User: What surface of the target does this antibody Fv cover? The target is UPF0250 protein E2O56_02265, from Pseudomonadota.

Target sequence: MSKQESVFEFPCEFPIKVVGKAAPSFQTTIMDIVRRHVPDLTEDSVRSTGSKKGKFVSLTITIVATGREQLDSIYRDLSSCDSVLMAL

Starting design: VH: EVQLVESGGGLVKPGGSLRLSCAASGFTLSEAWMSWVRQTPEKRLEWVATIKNGGSEAYFPDSVQGRFTISRDNAKNSLYLQMNSLRAEDTAVYYCARFQFLVSVHGLDSWGQGTTVTVSS VL: DIVMTQTPLSLSVTPGQPASISCKSSQSSLDSDGISTVNWYLQKPGQSPQLLIYLASNRFSGVPDRFSGSGSGTDFTLKISRVEAEDVGVYYCLQIVGVSLTFGGGTKVEIK

Here is the predicted structure of the unmutated complex.
């Protein structure tokens, strides 16, 4: 098993983009996932963009990423979330 | 080393059924989405199905919706495609592929060697 | 319904010369609420497809730096700065929109 080498210089600001079906709990669910790996995450870190009224929600969560493994752990957890359609 | 090995292809008559298997190794199947993609005799690639990590949701294009089902057995590290009501246009080489969205990779990053399905009278 | 139109259908290249492949989507990635991306694949003779470029412009692990991807919206391009014999095969673009996957029709690249 080989890991892909990262070109990021850590720490860095990293915008995590997550798209899912609109639901009242979507943002809370995604923020809880990211907070497991970014304990000082605040509501100031998140922006929400809704799609054509009610079908999808896009969240951009800007963190200060500390390493490649932290990011991969976040994205792995996002991929396991039933509400998530895409994470970027 | 990631490996995906498809099996279960063969010759089947229109209206028939066939079940494909994909044996995975070199990664934890439960951490990835899995897809089936087929390649027609004209060499077109067509998406067939995707299943999320735990098997809670599956997605299909209209062309196979209602005829195909996808499932996984994470304990056996195996993925399955059940194909019913087969038609001539389902003739193709069927690949299983791993779907990832990590920082270092996004999309269908590992493919098997394929198994051939021929639907003919 | 998304259609990915890939041009040219085939390309015959002198070794060491550049090649460029275009993929156009009927649906803009800018209009998809940020749930769209494009990948590029190479299928060498007798092999299954292999990932070259993901998220329009990132090279997958092990892919030589002579491959580059670019584009946004509806227009996407794969460039090979110097074609080598091992680059022969069929290239496919893939648009991912949420969970939906739409491939382009393919471009056969040959050495002349």
């Amino acid at each position: 098993m080989s890991k892909q080498e990262s070109v990021f210089e850590f720490p860095c600001e990293f915008p995590i983009k997550v798209v899912g079906k609109a639901a009242p709990s979507f943002q809370t669910t995604i923020m809880d996932i990211v907070r497991r790996h970014v304990p000082d995450l605040t509501e100031d870190s998140v922006r929400s963009t809704g799609s054509k009224k009610g079908k999808f929600v896009s969240l951009t969560i800007t963190i200060v990423a500390t390493g490649r493994e932290q990011l991969d752990s976040i994205y792995r957890d996002l991929s396991s979330c039933d509400s998530v359609l895409m994470a970027l | 080393e990631v490996q995906l090995v498809e099996s279960g292809g063969g010759l089947v008559k229109p209206g028939g059924s066939l079940r494909l298997s994909c044996a995975a190794s070199g990664f934890t199947l439960s951490e990835a989405w899995m897809s089936w993609v087929r390649q027609t005799p004209e060499k077109r690639l067509e998406w067939v199905a995707t299943i999320k990590n735990g098997g809670s949701e599956a997605y299909f294009p209209d062309s196979v919706q209602g005829r195909f089902t996808i499932s996984r057995d994470n304990a056996k590290n195996s993925l399955y495609l059940q194909m019913n009501s087969l038609r001539a246009e389902d003739t193709a080489v069927y690949y299983c592929a791993r779907f990832q969205f990590l920082v270092s990779v996004h999309g269908l990053d590992s493919w098997g060697q394929g198994t051939t399905v021929t639907v003919s009278s | 319904d998304i259609v990915m139109t890939q041009t040219p259908l085939s390309l015959s290249v002198t070794p060491g010369q550049p090649a460029s492949i275009s993929c156009k989507s009927s649906q803009s990635s800018l209009d998809s609420d940020g749930i769209s991306t494009v990948n590029w694949y190479l299928q060498k003779p007798g092999q299954s497809p292999q990932l070259l470029i993901y998220l329009a412009s990132n090279r997958f692990s092990g892919v030589p730096d002579r491959f580059s991807g670019s584009g946004s919206g509806t227009d996407f391009t794969l460039k090979i700065s110097r074609v080598e014999a091992e680059d022969v095969g069929v290239y496919y673009c893939l648009q991912i929109v949420g969970v939906s996957l739409t491939f382009g029709g393919g471009t056969k690249v040959e050495i002349k």

Model: It covers one face of a helix, the loop that follows, and the C-terminal strand with part of the adjoining sheet. All structures and binding outcomes here are computed predictions, not measurements. Numbering runs sequentially along each chain. Binder residues are marked VH or VL, and unmarked residues are the target's.

User: What happens with VL D33N and VL I96P?

Model: The pair is predicted to be tolerated, so the start remains the working design. VL Asp33 rests against Ser51, whereas the neutral asparagine only grazes Lys17, Val19 and Ser58. VL position 96 brushes Met86 either way. VH His106 stops packing against Met86, at no apparent net cost.

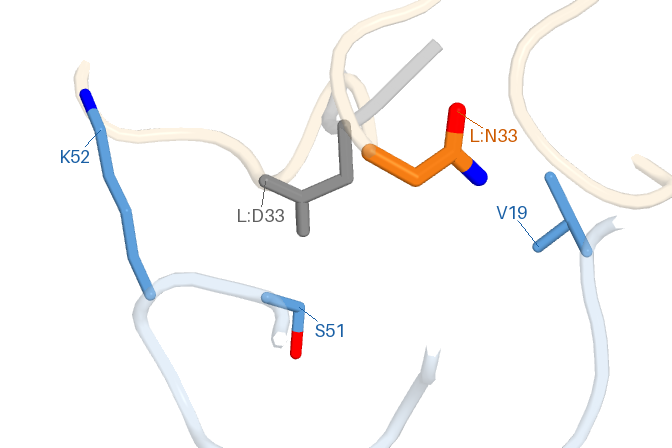
VL D33N, with the old side chain gray, the new one orange, and target Val19, Ser51 and Lys52 blue. Here and below, any dashes link polar atoms that lie close in one sampled model; a bond that most other predictions lack is treated as absent in the text.

User: How about VH E31D and V103I with VL G34A and I96F?

Model: Predicted affinity is about unchanged, and nothing is kept. Shortening VH Glu31 removes its salt bridge to Arg76. VH Ile103 meets Phe8, Phe14, Arg68 and Leu71, where valine meets Leu71 and Tyr75. VL Phe96 settles against Met86, while VL Ala34 stays marginal. Gains and losses may cancel.

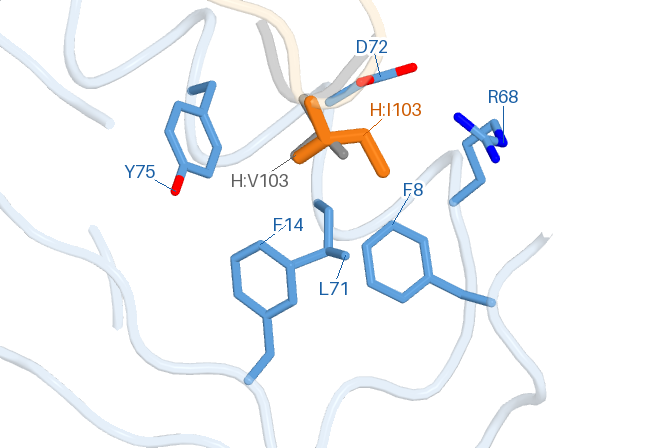
VH V103I with target Phe8, Phe14, Arg68, Leu71 and Tyr75.

User: And VH N53E and L102Y with VL D33T and V99L?

Model: This variant is predicted to be severely damaging and is dropped. In the working design, VH Asn53 hydrogen-bonds to Ser80 and VL Asp33 lies against Ser51, while the other two positions make only light contact. The variant has no reliable modelled placement, so contacts cannot identify the cause.

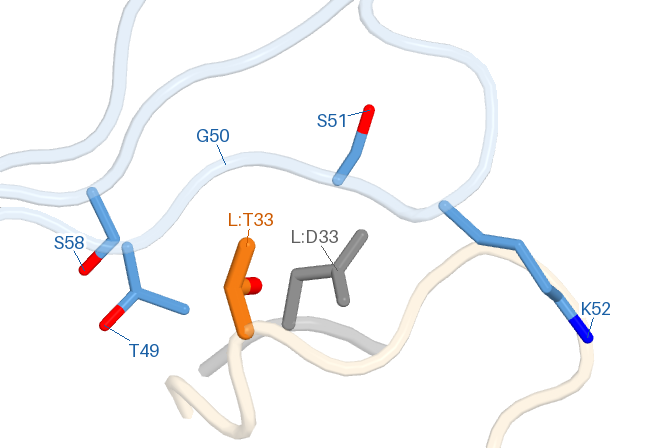
VL D33T with target Thr49, Ser51, Lys52 and Ser58.

User: What do VH E57N and F101M do?

Model: Predicted affinity increases, making this the working design. VH Phe101 packs against Ser79, Val84 and Ala87; methionine exchanges Val84 for Met86, and its flexible chain may fit the strand better. VH Asn57 skims Asp82 as glutamate does, but without the like charge. Elsewhere, VL Thr37 gains Leu88 and VH His106 loses Met86. Either swap could be responsible.

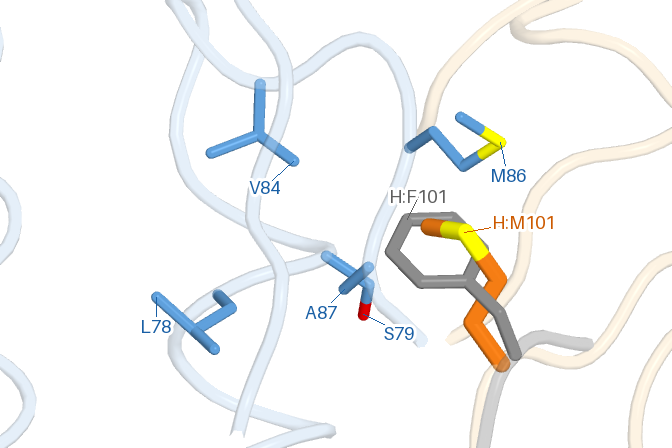
VH F101M with target Ser79, Val84, Met86 and Ala87.

User: What about VH K52R, V103A and H106P with VL N58I?

Model: Predicted affinity decreases sharply, so the working design stands. VH Lys52 hydrogen-bonds to the backbone of Cys81, Asp82 and Val84; arginine bonds to Ser79 in place of Asp82. VH Ala103 loses Phe8, which valine reaches in the working design, and VH Trp33 loses Leu85. VH Pro106 retains the Leu88 contact, and VL Ile58 just reaches Gln4. The blame cannot be divided among these swaps.

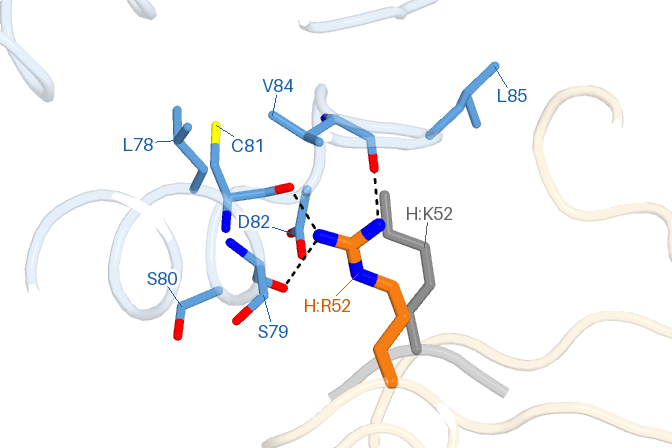
VH K52R with target Ser79, Cys81, Asp82 and Val84.

User: And VL S61Y with VL V99T?

Model: Together they are predicted to be tolerated, and are not carried forward. Neither serine nor tyrosine at VL position 61 holds a contact, and VL Thr99 brushes Leu85 much as the similarly shaped valine does.

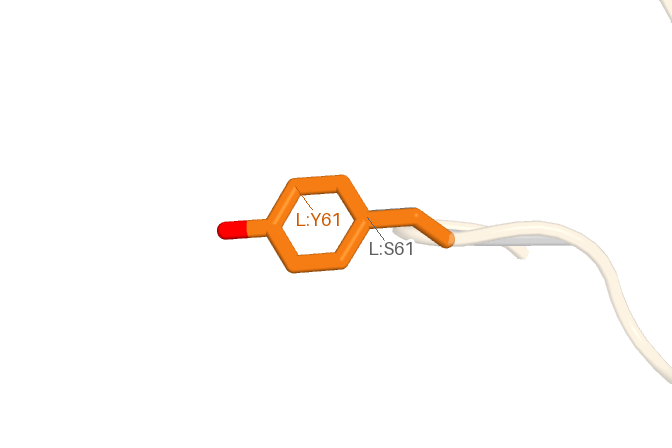
VL S61Y, with the old binder overlaid on the new pose and no target residue near enough to draw.

User: How do VH K52R and M101F fare?

Model: They are predicted to be damaging and are discarded. VH Arg52 gains a salt bridge to Asp82 but gives up the bond to its backbone. Lysine's compact ammonium group may suit this cluster of carbonyls better than a broad guanidinium. However, VH Phe101 could also contribute, although it touches the same residues as methionine.

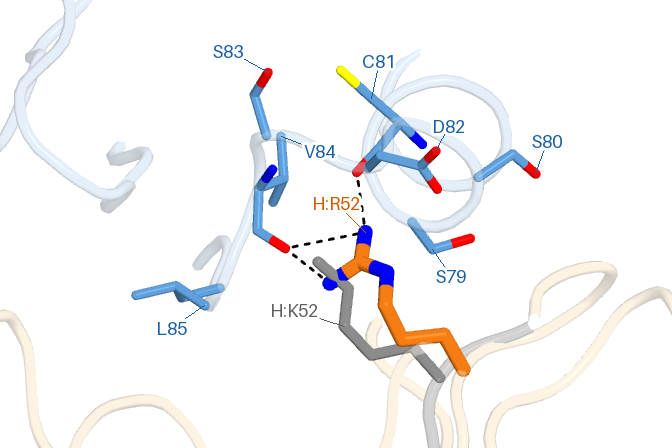
VH K52R with target Cys81, Asp82 and Val84.

User: What follows from VH L102T and VL D33R?

Model: Predicted affinity decreases, and neither swap stays. VH Thr102 presses against Asp72, which leucine only skims. VL Arg33 reaches Phe14 and Pro15, whereas aspartate just brushes Lys17. VL Thr37 loses Leu88, but these contacts do not clearly explain the decline.

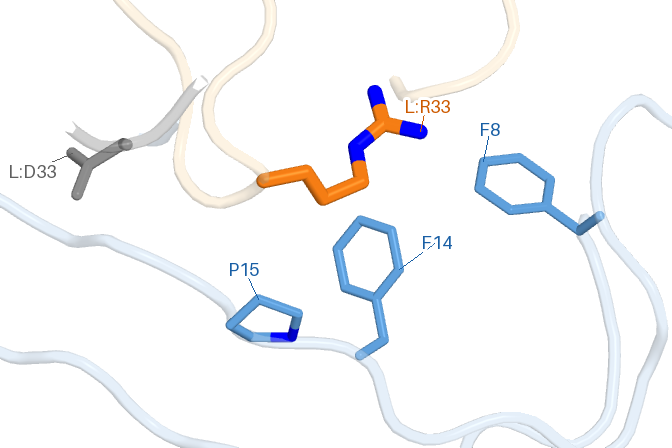
VL D33R with target Phe8, Phe14 and Pro15, the old binder overlaid on the new pose.

User: What about VH G55P with VL Y54F, F60G and S61I?

Model: Predicted affinity holds roughly level, leaving the working design as it is. None of the original residues has a stable contact, and among the replacements only VL Gly60 grazes the target, at Glu5. Their peripheral placement probably explains why such different side chains pass.

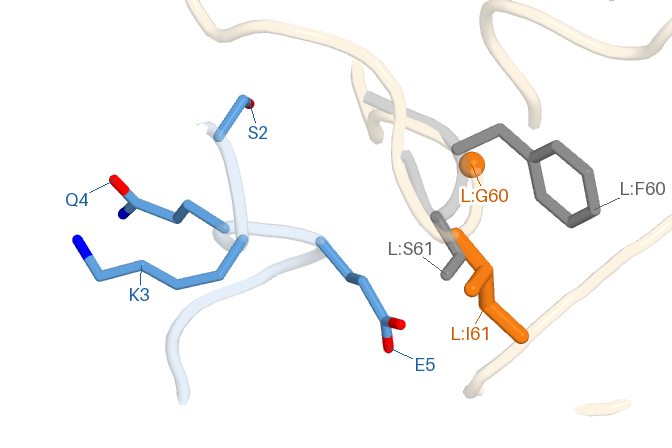
VL S61I and F60G with target Ser2, Lys3, Gln4 and Glu5.

User: And VL L30K with VL S61G?

Model: This variant is predicted to be tolerated but is not adopted. VL Lys30 comes just within reach of Lys53, where leucine has no lasting contact, and VL position 61 stays unengaged. VL Thr37 again loses Leu88, suggesting that this contact is dispensable.

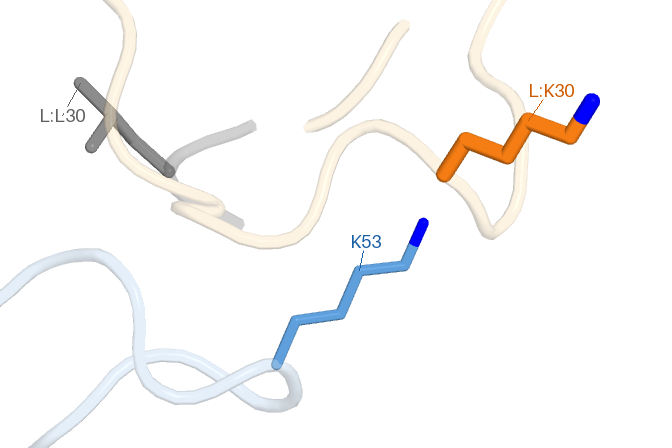
VL L30K with target Lys53, the old binder overlaid on the new pose.

User: What do VH N57G and VL N58A do?

Model: They leave predicted affinity about the same and are set aside. Glycine removes the faint contact of VH Asn57 with Asp82, and VL position 58 has no steady partner in either form. Neither asparagine appears essential.

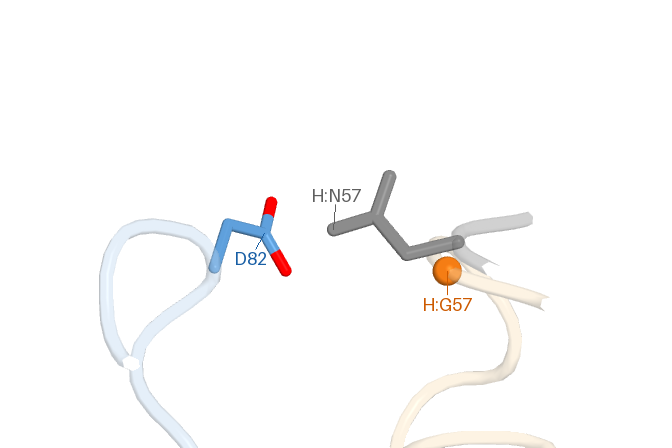
VH N57G with target Asp82.

User: How about VH K52Y, N53Y and S104G with VL R59K?

Model: A large decrease in predicted affinity rules this variant out. The swaps replace VH Lys52 and VH Asn53, which bond to the loop backbone and Ser80 respectively, along with two residues lightly touching Glu5. Adjacent tyrosines might crowd that polar site, but the modelled arrangement is too uncertain to supply new contacts.

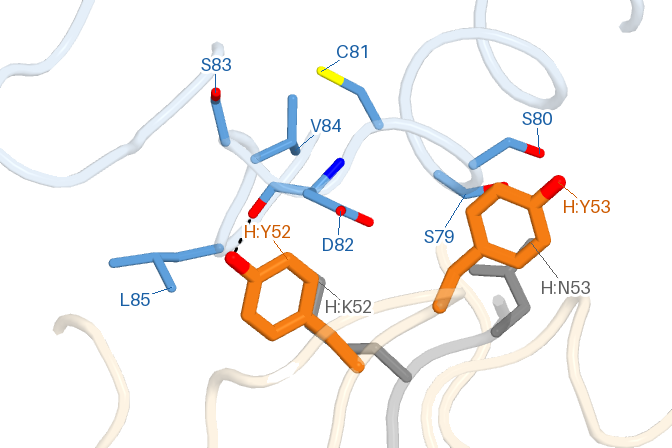
VH K52Y and N53Y with target Ser80, Cys81, Asp82 and Val84.

User: What happens with VH W33I and Y59F?

Model: The pair is predicted to be damaging and is not kept. VH Trp33 hydrogen-bonds to the Ser79 backbone and lies against Leu85. Isoleucine has no side-chain donor and merely grazes Ser79. VH Phe59 engages Leu85 more closely than tyrosine, but the binder shifts and VH Lys52 trades its Asp82 bond for Ser79. Tryptophan may help set the docking position.

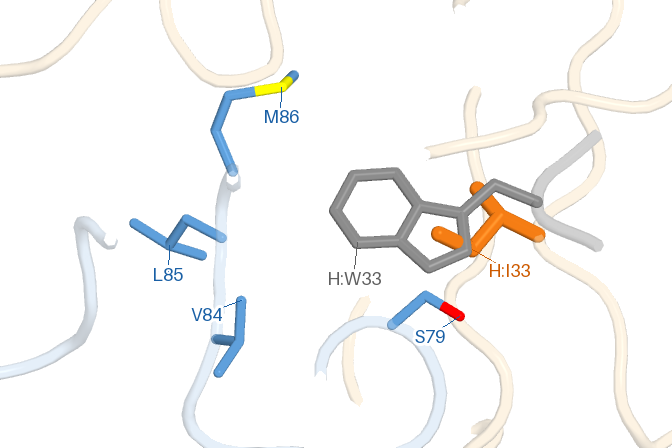
VH W33I with target Ser79, Val84, Leu85 and Met86.

User: And VH V103P with VH H106N?

Model: This combination is predicted to be advantageous and becomes the working design. VH Pro103 keeps valine's contacts with Phe8, Leu71 and Tyr75, loses Phe14, and may stiffen CDR-H3. VH Asn106 replaces histidine's packing against Leu88 with a hydrogen bond to the Ala87 backbone, plausibly a good match for an accessible strand. The two contributions are not separated.

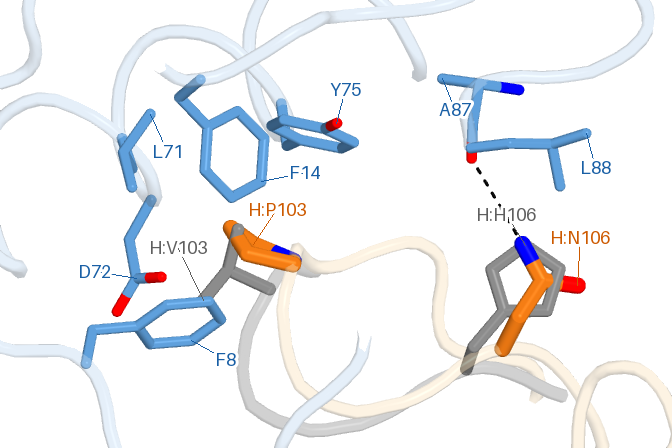
VH V103P and H106N with target Phe8, Leu71, Tyr75, Ala87 and Leu88.

User: What about VH M101F and P103A?

Model: Predicted affinity decreases, so methionine and proline stay. VH Phe101 keeps the same partners, while VH Ala103 gains Phe14 but loses Tyr75. Alanine may underfill this hydrophobic patch, or the aromatic ring may fit less well than methionine. Both readings agree with the earlier variants.

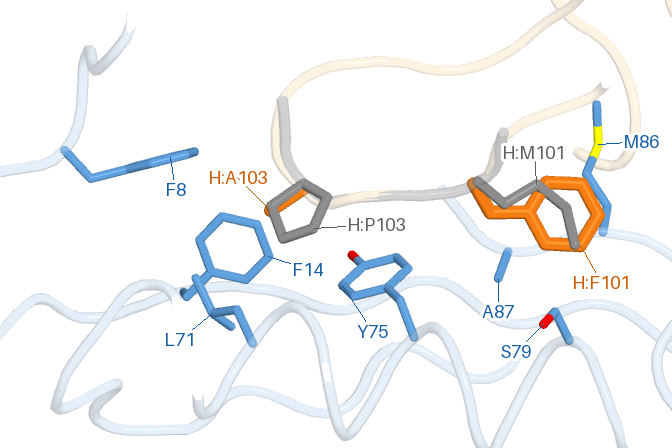
VH M101F and P103A with target Phe14, Tyr75, Ser79 and Met86.

User: How do VH W33Y and VL D33R fare?

Model: They are predicted to be damaging and are left behind. VH Tyr33 rests against Ser79 without tryptophan's backbone bond or Leu85 contact. The binder shifts, VH Lys52 loses its Asp82 bond, and VH Met101 leaves Ser79 and Ala87. VL Arg33 reaches Phe14 and Pro15, where aspartate has no steady partner. Both positions figure in earlier declines, so either could matter.

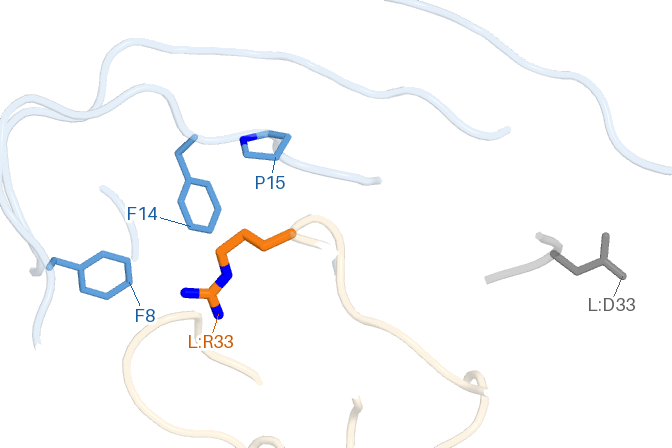
VL D33R with target Phe8, Phe14 and Pro15, the old binder overlaid on the new pose.

User: And VH L29F and N53T with VL T37S and G98V?

Model: Predicted affinity increases, and all four swaps enter the working design. VL Gly98 only skims Leu85 and Met86, whereas valine packs against Phe56 and Leu85; VH Tyr59 also closes on Leu85. This hydrophobic gain may outweigh the losses, as VH Thr53 gives up the Ser80 hydrogen bond and VL Ser37 loosens from Met86 and Leu88. VH position 29 stays out of contact. No swap is isolated.

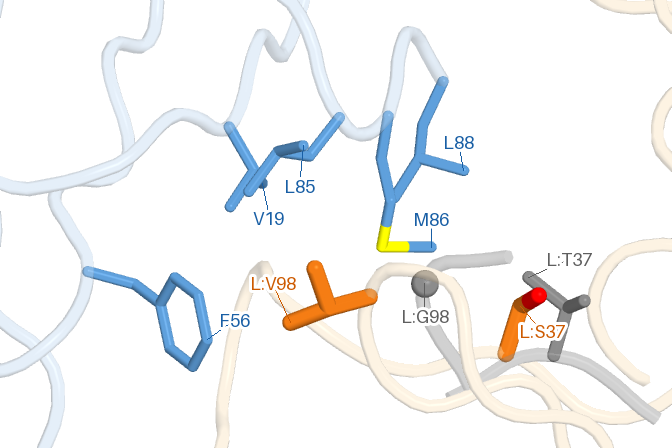
VL G98V and T37S with target Phe56, Leu85, Met86 and Leu88.

User: What do VH S56L and VL I96V do?

Model: They are predicted to be tolerated, without displacing the working design. Leucine loses the slight contact of VH Ser56 with Asp82, and VL Val96 brushes Met86 as isoleucine does, so the interface changes little.

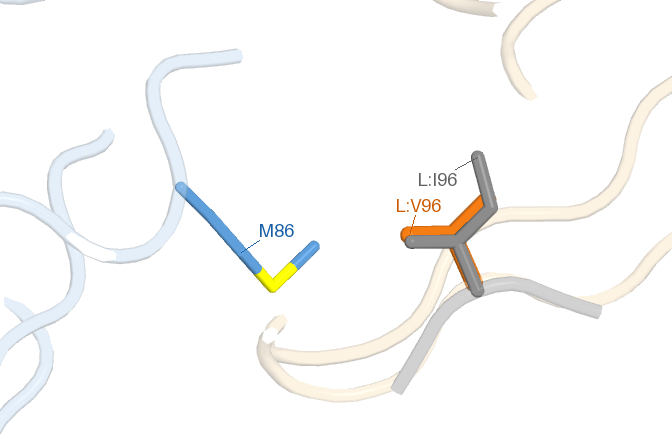
VL I96V with target Met86.

User: Which design comes out best overall?

Model: It carries VH L29F, N53T, E57N, F101M, V103P and H106N, plus VL T37S and G98V. Its predicted affinity is far above that of the start, and its interface is modelled with confidence.

Final design: VH: EVQLVESGGGLVKPGGSLRLSCAASGFTFSEAWMSWVRQTPEKRLEWVATIKTGGSNAYFPDSVQGRFTISRDNAKNSLYLQMNSLRAEDTAVYYCARFQMLPSVNGLDSWGQGTTVTVSS VL: DIVMTQTPLSLSVTPGQPASISCKSSQSSLDSDGISSVNWYLQKPGQSPQLLIYLASNRFSGVPDRFSGSGSGTDFTLKISRVEAEDVGVYYCLQIVVVSLTFGGGTKVEIK

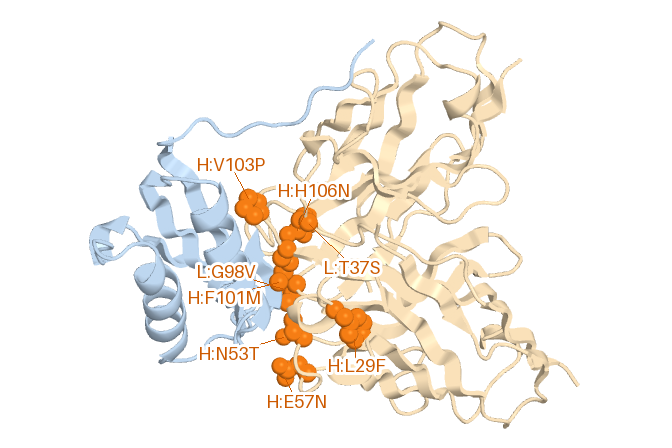
The whole final complex, with the target pale blue, the binder pale orange, and side chains that differ from the start as orange spheres.

User: What does this target want from a binder?

Model: The predictions favor hydrogen bonds to its exposed backbone, flanked by hydrophobic packing, although every variant combines swaps and individual roles remain inferences. The favored backbone partners are VH Trp33 at Ser79, VH Lys52 at Cys81, Asp82 and Val84, and VH Asn106 at Ala87.

For packing, they favor flexible VH Met101 against Ser79, Met86 and Ala87, compact VH Pro103 against Phe8, Leu71 and Tyr75, and nonpolar VL Val98 against Phe56 and Leu85. VH Tyr59 and VL Val99 also cover Leu85, while VL Ile35 covers Val19 and Phe56. Around these, VH Glu31 and VL Asp31 form salt bridges to Arg76 and target Lys52, and VH Ser104 and VL Ser61 bond to Arg68 and Glu5, though earlier variants tolerate changes at VH 31 and VL 61.

The predictions argue most consistently against replacing VH Trp33 or VH Lys52, restoring phenylalanine at VH 101, shrinking VH 103 to alanine, or placing arginine at VL 33. Both variants that replace VH Leu102 also decline, for unclear reasons. The favored binder keeps its backbone bonds aligned while filling the neighbouring hydrophobic patches.